A phenylalanine at the end of a helix marks this site on segregation and condensation protein B from Bacillota, with leucines and a proline-rich loop nearby. The binder was a 64-residue helical miniprotein. Nothing was tested at the bench, so all structures and binding effects here are model predictions.

Target sequence: MEELNIKAAIEAVLFASGDSVELSRIASALEISEEQAQEQIDALISDYNQAERGIMIIKLKQSYQMVSRREYAAQIRTVMDLRRNTPLSQAALEVLAVVAYNQPVTKAFVEQVRGVDCSGVIGSLTSKGLVEEKGRLELPGRPLLYGTTEHFLRCFNISSLEELPPLPESSDEAEGENADNSSKENNTETTG

Starting binder: DIVMVFLEWYLERLERAAEEGESWRYIRDPEFVDDILDIMEHYFEKRGDPDLLRRVREIKRRRQ

Predicted complex (target, then binder):
């Protein structure tokens, strides 16, 4: 009886959240151990796997989320009127990578790195919620600084920017200022 | 190249998720993933990397 009650409570929490919920928070809210919560959630997941339902529960590290099954995505999108404004372009992805690795950055910095006007692309990334204003640089004109968002982290399924891979080639490009430093200074200092 | 490092990393994450058999199919924004896969395919095709191109096409096929 209490086990049924606990499973139903977990189901209600996951449904009402619409997002992932940490196991520790579920256990705390139900005043049970994480081990007990884990057992009840596993049982609930098994129940959903045995049923022909439109929803399921997935595990995301130490969290759980109720989601719709992918085979119904087209019907859901139609009913919910979920449309993409524009597809993510290659140019937008390139700018996004520059911002992610160098943030906080100005538009001028991004344009300098890419060698082209990026106003439209930055606007597109902002409207998609992937990039946001992070303040202003304390210089005349006070240009905007940009960085990535929490939505960026969720879209790439990472917890923090530290999960991004290191940049051996970005070290070469970060040495782009340094293409002046290491290569030009070495050249002007001559012989090695 | 920042973009190549980023795309190869993300492809590996998608491949790992597909081997686990569940979470990647139920990502909250599936069109975002499909957009990235289309960009990867185009990018790897233009660079002439047949291994990366084959890998991204396999992931796209498995998402069908």
């Amino acid at each position: 009886m209490e086990e049924l009650n606990i499973k139903a409570a977990i189901e209600a929490v996951l449904f009402a959240s619409g997002d992932s919920v940490e196991l520790s928070r579920i256990a705390s809210a139900l005043e049970i151990s994480e081990e007990q919560a884990q057992e009840q959630i596993d049982a609930l997941i098994s129940d959903y796997n045995q049923a022909e339902r439109g929803i399921m529960i997935i595990k995301l590290k130490q969290s759980y989320q109720m989601v719709s099954r992918r085979e119904y995505a087209a019907q859901i999108r139609t009913v919910m009127d979920l449309r993409r404004n524009t597809p993510l372009s290659q140019a937008a992805l390139e700018v996004l990578a520059v911002v992610a690795y160098n943030q906080p950055v100005t538009k001028a910095f991004v344009e300098q790195v890419r060698g082209v006007d990026c106003s439209g692309v930055i606007g597109s990334l902002t409207s998609k919620g992937l990039v946001e204003e992070k303040g202003r640089l304390e210089l005349p004109g006070r240009p905007l600084l940009y960085g990535t968002t929490e939505h960026f982290l969720r879209c790439f399924n990472i917890s923090s920017l530290e999960e991004l891979p290191p940049l051996p080639e970005s070290s070469d490009e970060a040495e782009g200022e340094n293409a002046d430093n290491s290569s030009k200074e070495n050249n002007t200092e001559t012989t090695g | 190249d920042i973009v190549m490092v980023f795309l190869e990393w993300y492809l590996e994450r998608l491949e790992r998720a597909a081997e686990e058999g569940e979470s990647w199919r139920y990502i909250r924004d599936p069109e975002f993933v499909d957009d990235i896969l289309d960009i990867m395919e185009h990018y790897f095709e233009k660079r002439g990397d047949p291994d990366l191109l084959r890998r991204v096409r396999e992931i796209k096929r498995r998402r069908q």

The binder's first two helices met that phenylalanine, target Phe156, through Phe6, Trp9, Tyr10, Phe32 and Ile36. Each design was made from the current lead and compared with it.

With Asp1Ser and Asp29Asn, predicted affinity increased. Neither position held a steady contact afterward, and Asp29 had only grazed target His151, so the contacts don't explain the gain. This became the current lead.

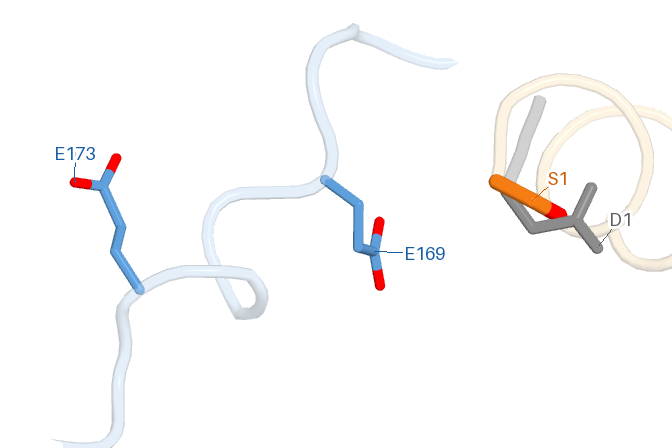
Asp1Ser with target Glu169 and Glu173; in close-ups, old side chains are gray, new ones orange and target residues blue. Each close-up shows one of several predicted models, with close polar atoms joined by dashes; a bond that most other predictions lack is treated as absent in the text.

Arg13Asn and Tyr43Thr were predicted to destabilize the complex. Arg13 had hydrogen-bonded to the backbone of target Asn157 and formed a salt bridge with Glu163, while Tyr43 had hydrogen-bonded to target Glu94. The shorter replacements lost these links, probably for lack of reach.

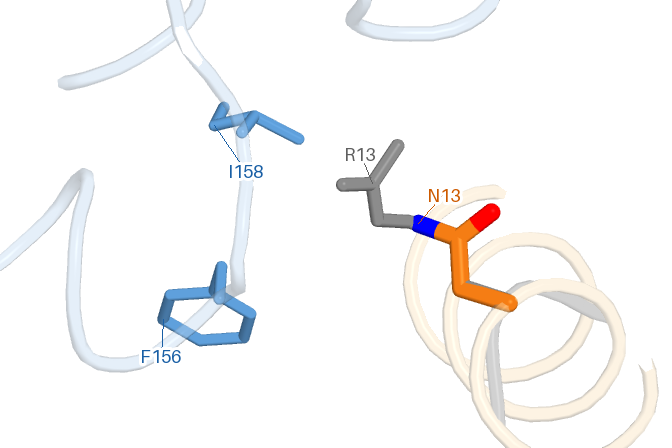
Arg13Asn with target Phe156 and Ile158.

Trp9Arg with Tyr10Ile was expected to give a much weaker binder. Trp9 had lain against target Ile158, Leu164 and Pro165, and Tyr10 against Phe156. The variant could not be placed reliably, but trading two rings for a charge and a branched chain plausibly spoiled this hydrophobic fit.

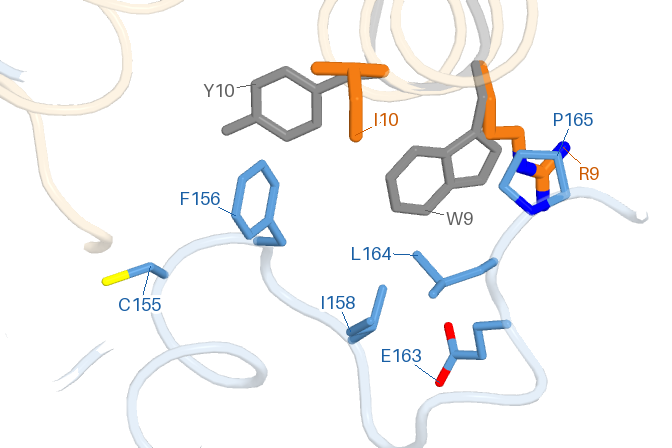
Trp9Arg and Tyr10Ile, overlaid on the earlier pose, with target Phe156, Ile158, Leu164 and Pro165.

Val5Leu, Phe6Trp and Ile39Val decreased predicted affinity. Trp6 reached more of the target than Phe6 had and hydrogen-bonded to Tyr101, yet Leu5 missed target Leu167 and Val39 lost target Gln90. The larger ring may have gained its contacts at the expense of the surrounding fit.

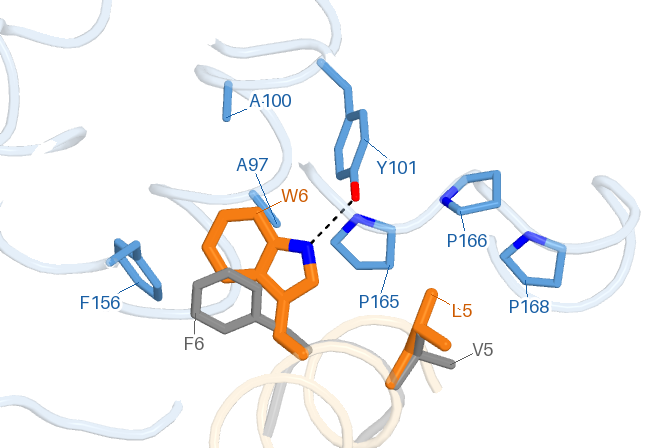
Phe6Trp and Val5Leu with target Ala97, Tyr101, Phe156 and Pro165.

Trp9Tyr and Arg13Met were predicted to be very harmful. Tyr9 kept only target Pro165, giving up Ile158, Leu164 and the tryptophan's hydrogen bond to the Glu163 backbone. Met13 touched target Asn157, but its uncharged thioether could replace neither arginine's hydrogen bond nor its salt bridge.

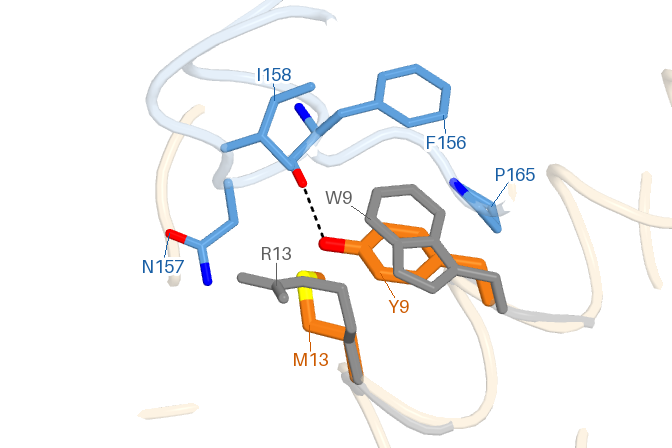
Trp9Tyr and Arg13Met with target Phe156, Asn157, Ile158 and Pro165.

The design with Val5Phe, Leu7Tyr and Ile36Leu was expected to be a far weaker binder. Phe5 lay along the target's prolines and Tyr7 hydrogen-bonded to target Gln90, but the binder shifted. Its Phe6 left target Leu93, and its Asp35 lost a hydrogen bond to the target's Leu88 backbone. The added bulk may have pushed it out of position.

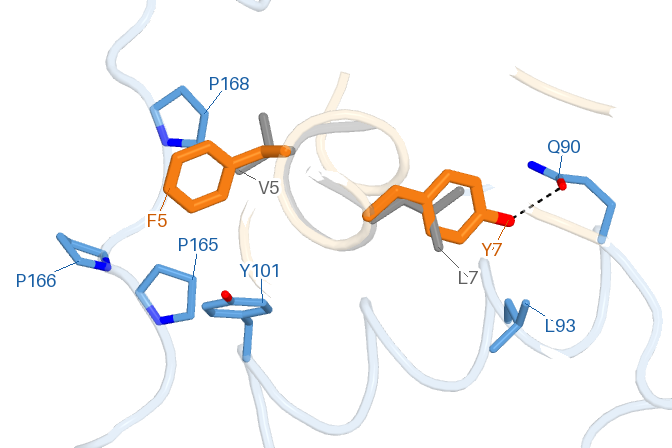
Val5Phe and Leu7Tyr with target Gln90, Leu93, Pro165, Pro166 and Pro168.

Predicted affinity decreased with Val5Ala and Tyr10Gln. Ala5 touched target Pro168 instead of Pro165 and Leu167, while Gln10 still met target Phe156. Both offered less nonpolar surface, which likely mattered against such greasy partners.

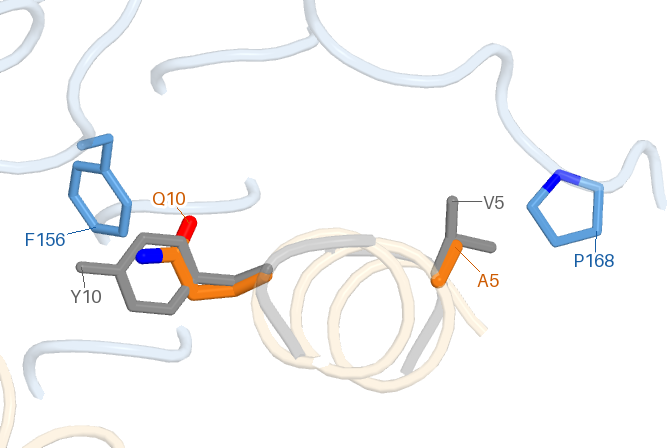
Val5Ala and Tyr10Gln with target Phe156 and Pro168.

Val3Thr and Phe32Val were predicted to be harmful. Thr3 stayed against target Glu94, as valine had. Phe32 had spanned target Leu88, Leu130, Cys155 and Phe156, whereas Val32 reached only Cys155, making an underfilled pocket the likelier cause.

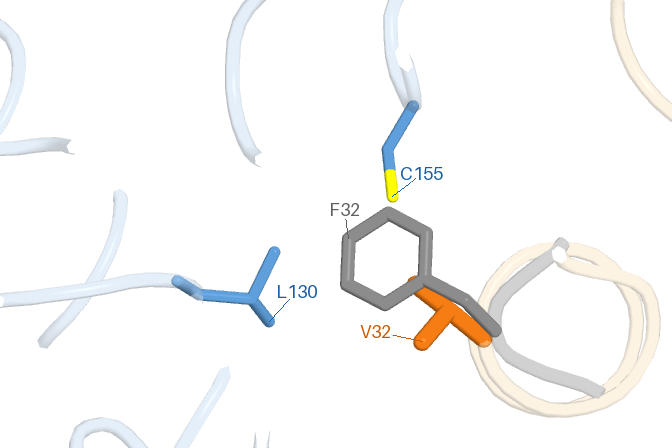
Phe32Val with target Leu130 and Cys155.

Tyr10Phe and His42Ser were predicted to be harmless, leaving affinity about the same. Phe10 preserved the ring contact with target Phe156, and position 42 only brushed target Gln90 either way. The tyrosine hydroxyl seemed dispensable here, though the current lead was retained.

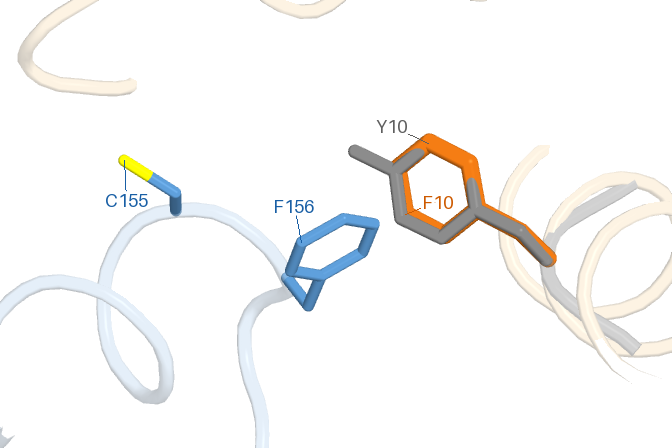
Tyr10Phe with target Cys155 and Phe156.

Val5Leu with Phe6Val was predicted to stabilize the complex. Leu5 held target Pro165 and Leu167. Val6 kept target Tyr101 but gave up Leu93, Phe156 and Leu164. Elsewhere, binder Tyr10 gained a hydrogen bond to the target's Cys155 backbone, and binder Asn29 settled against that cysteine. Both gains had also appeared in the Trp6 design, so they cannot be the whole explanation. Perhaps the smaller residue let the helix sit more comfortably. Both edits entered the current lead.

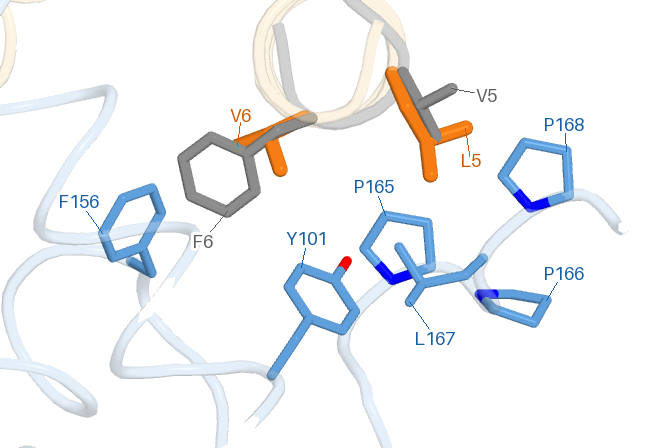
Val5Leu and Phe6Val with target Tyr101, Phe156, Pro165 and Leu167.

Tyr26Glu, Arg28Thr and Ile39Val were expected to make a weaker binder. Glu26 lost the tyrosine's contact with target Asn157, and Thr28 lost a salt bridge to target Asp19. Val39 retained target Leu88 but not Gln90 or Leu93, and binder Asp35 lost its hydrogen bond to the Leu88 backbone. Any of these losses could have contributed.

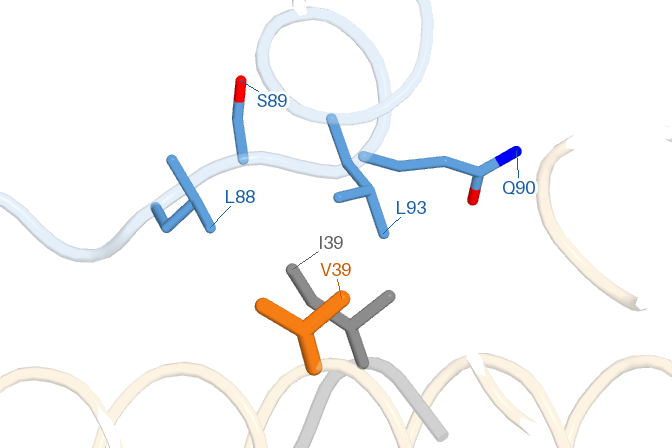
Ile39Val with target Leu88, Ser89, Gln90 and Leu93.

Val3Gln, Leu5Lys and Tyr10Trp decreased predicted affinity sharply. No dependable binding arrangement emerged, so only the old contacts offer clues. Val3 and Leu5 had covered target Leu93, Pro165 and Leu167, poor partners for polar groups, and tryptophan may have been too large beside target Phe156.

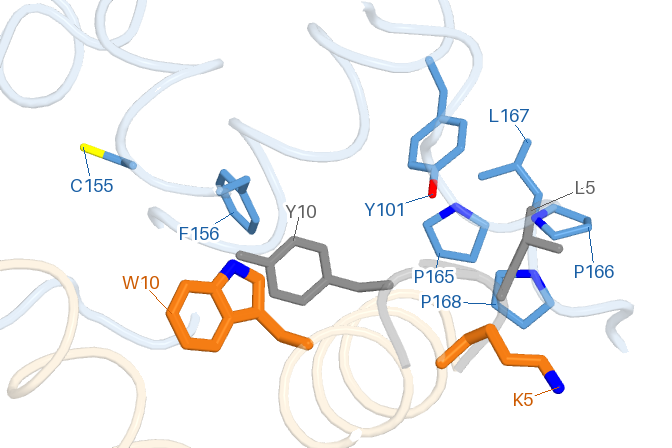
Leu5Lys and Tyr10Trp with target Cys155, Phe156, Pro165 and Leu167.

Tyr10Arg, Glu31Ile and Phe32Trp were predicted to destabilize the complex severely. Again the binder's placement was uncertain. Isoleucine could not keep Glu31's salt bridges to target Arg77 and Arg84, Arg10 brought charge to a position that had met target Phe156, and Trp32 may have overfilled the phenylalanine's pocket.

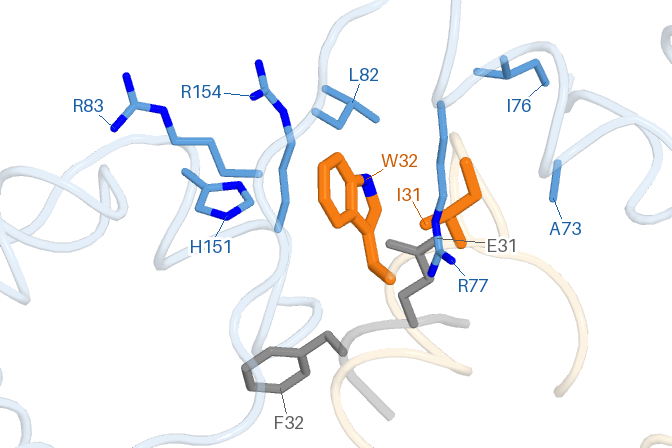
Phe32Trp and Glu31Ile with target Ile76, Arg77, His151 and Arg154.

With Glu22Phe, Ile39Leu and Tyr43Trp, the design was expected to be a much weaker binder. Phe22 only skimmed target Arg70, Leu39 exchanged target Leu88 for Ser89, and Trp43 lacked the tyrosine's hydrogen bond to target Glu94. The binder moved, and its Phe32 lost Leu88 too, suggesting that this face was sensitive to side-chain shape.

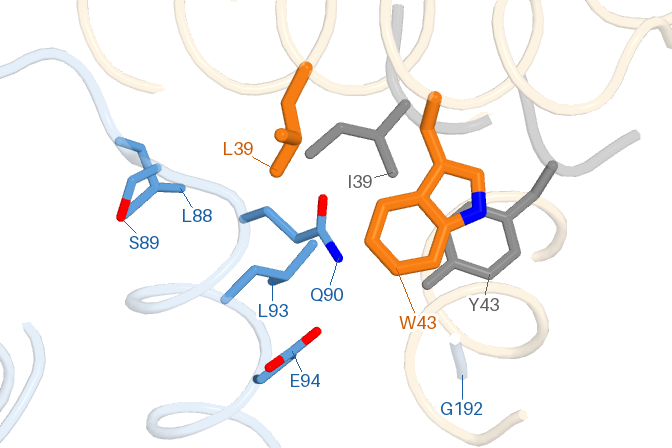
Ile39Leu and Tyr43Trp with target Leu88, Ser89, Gln90, Leu93 and Glu94.

Trp9Phe and Tyr26Leu were predicted to be harmful. Phe9 kept target Ile158, Leu164 and Pro165 but no longer reached Phe156, and Leu26 lost the tyrosine's contact with target Asn157. A single ring may have been too small at position 9, though the loop edit could share the blame.

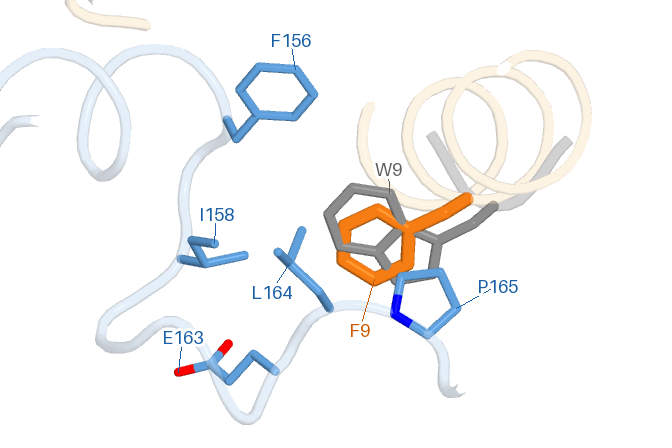
Trp9Phe with target Phe156, Ile158, Glu163, Leu164 and Pro165.

Glu22Asp and Phe32Gln brought a large decrease in predicted affinity. Position 22 had no lasting contact before or after. Gln32 hydrogen-bonded to target His151 and the Lys128 backbone but abandoned Leu88, Leu130 and Phe156, and the binder was displaced. The new polar bonds apparently could not make up for the buried ring.

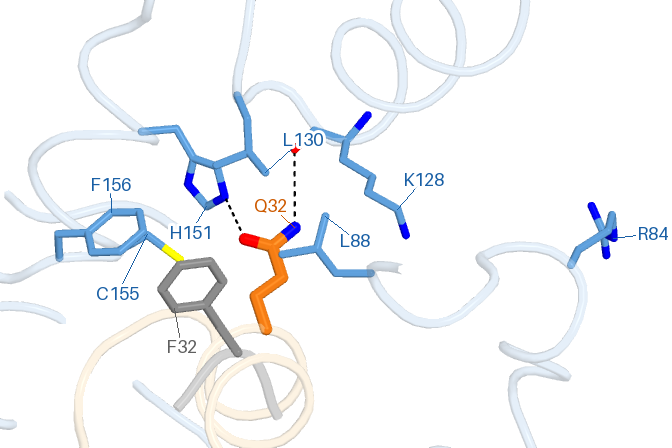
Phe32Gln with target Leu88, Lys128, Leu130, His151 and Phe156.

Leu5Phe, Val6Ala and Phe32Ser were predicted to destabilize the complex greatly. The model could not settle on a placement. A small, polar serine in Phe32's pocket was an obvious suspect, but extra bulk beside target Pro165 and less cover for target Tyr101 may also have hurt.

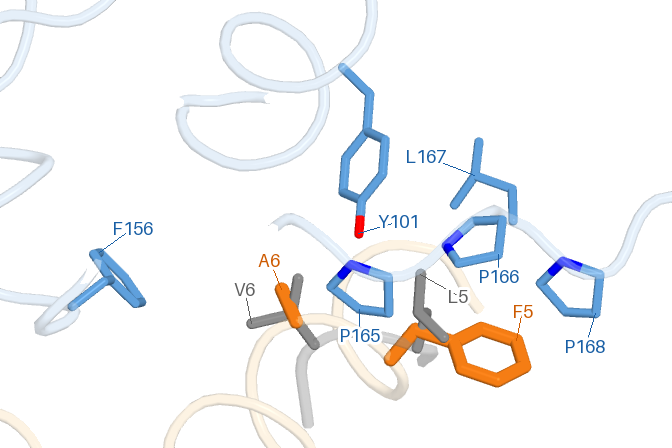
Leu5Phe and Val6Ala with target Tyr101, Phe156, Pro165 and Leu167.

Ile2Leu, Val3Leu and Arg13Lys were predicted to be helpful. Leu2 kept target Tyr101 and traded Leu167 for Ala97 and Val98, while Leu3 added target Gln90 to Leu93 and Glu94. Lys13 preserved the hydrogen bond to the target's Asn157 backbone. Fuller coverage of the target helix may explain the gain, even though binder Val6 and Leu7 lost their contacts with it. All three edits were kept.

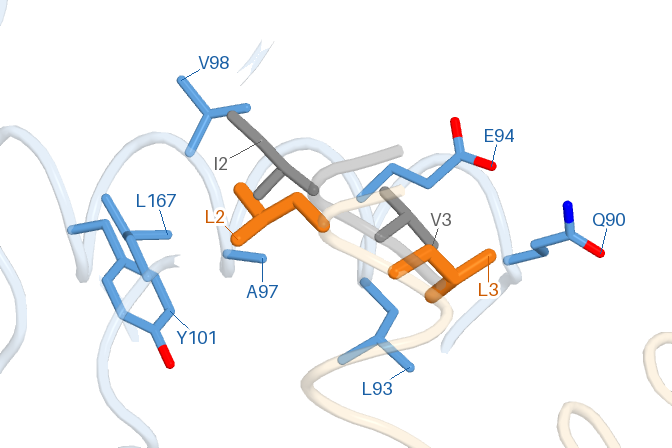
Ile2Leu and Val3Leu with target Gln90, Leu93, Glu94, Ala97, Val98 and Tyr101.

That design was the best overall, carrying Asp1Ser, Ile2Leu, Val3Leu, Val5Leu, Phe6Val, Arg13Lys and Asp29Asn. It was expected to be a far stronger binder than the start, and its interface was modelled with confidence.

Final binder: SLLMLVLEWYLEKLERAAEEGESWRYIRNPEFVDDILDIMEHYFEKRGDPDLLRRVREIKRRRQ

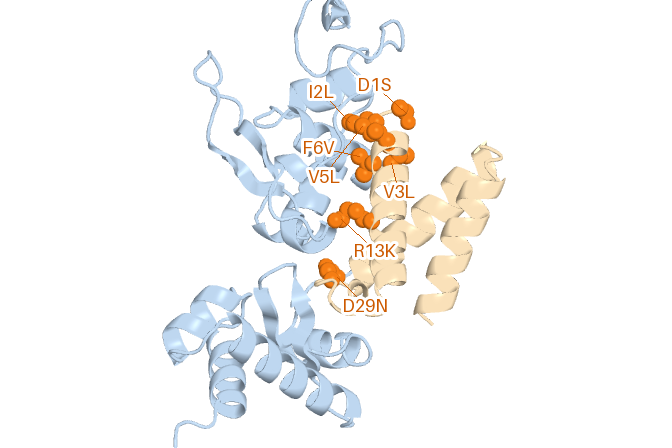
The whole final complex, with the target pale blue, the binder pale orange and side chains that differ from the start as orange spheres.

Since edits always came in groups, the preferences at single positions are inferences. The predictions favored an aromatic core around target Phe156: binder Phe32 in the Leu88, Leu130 and Cys155 pocket, Trp9 across Ile158, Leu164 and Pro165, and tyrosine or phenylalanine at 10. Around that core they favored aliphatic side chains, with leucines at 2 and 3 along the target helix from Gln90 to Tyr101, leucine at 5 against Pro165 and Leu167, a compact valine at 6, and isoleucines at 36 and 39 over Leu93.

At the rim, the favored binder had lysine or arginine at 13 to reach the target's Asn157 backbone, Tyr43 against target Gln90, and Asp35 bonded to the target's Leu88 backbone. Its Glu31 and Asp34 paired with target Arg77 and Arg70, respectively. The predictions argued against replacing Trp9 or Phe32, shortening Ile39, putting charge on the hydrophobic face, and adding large rings at 5, 6 or 7, even when those rings made new contacts.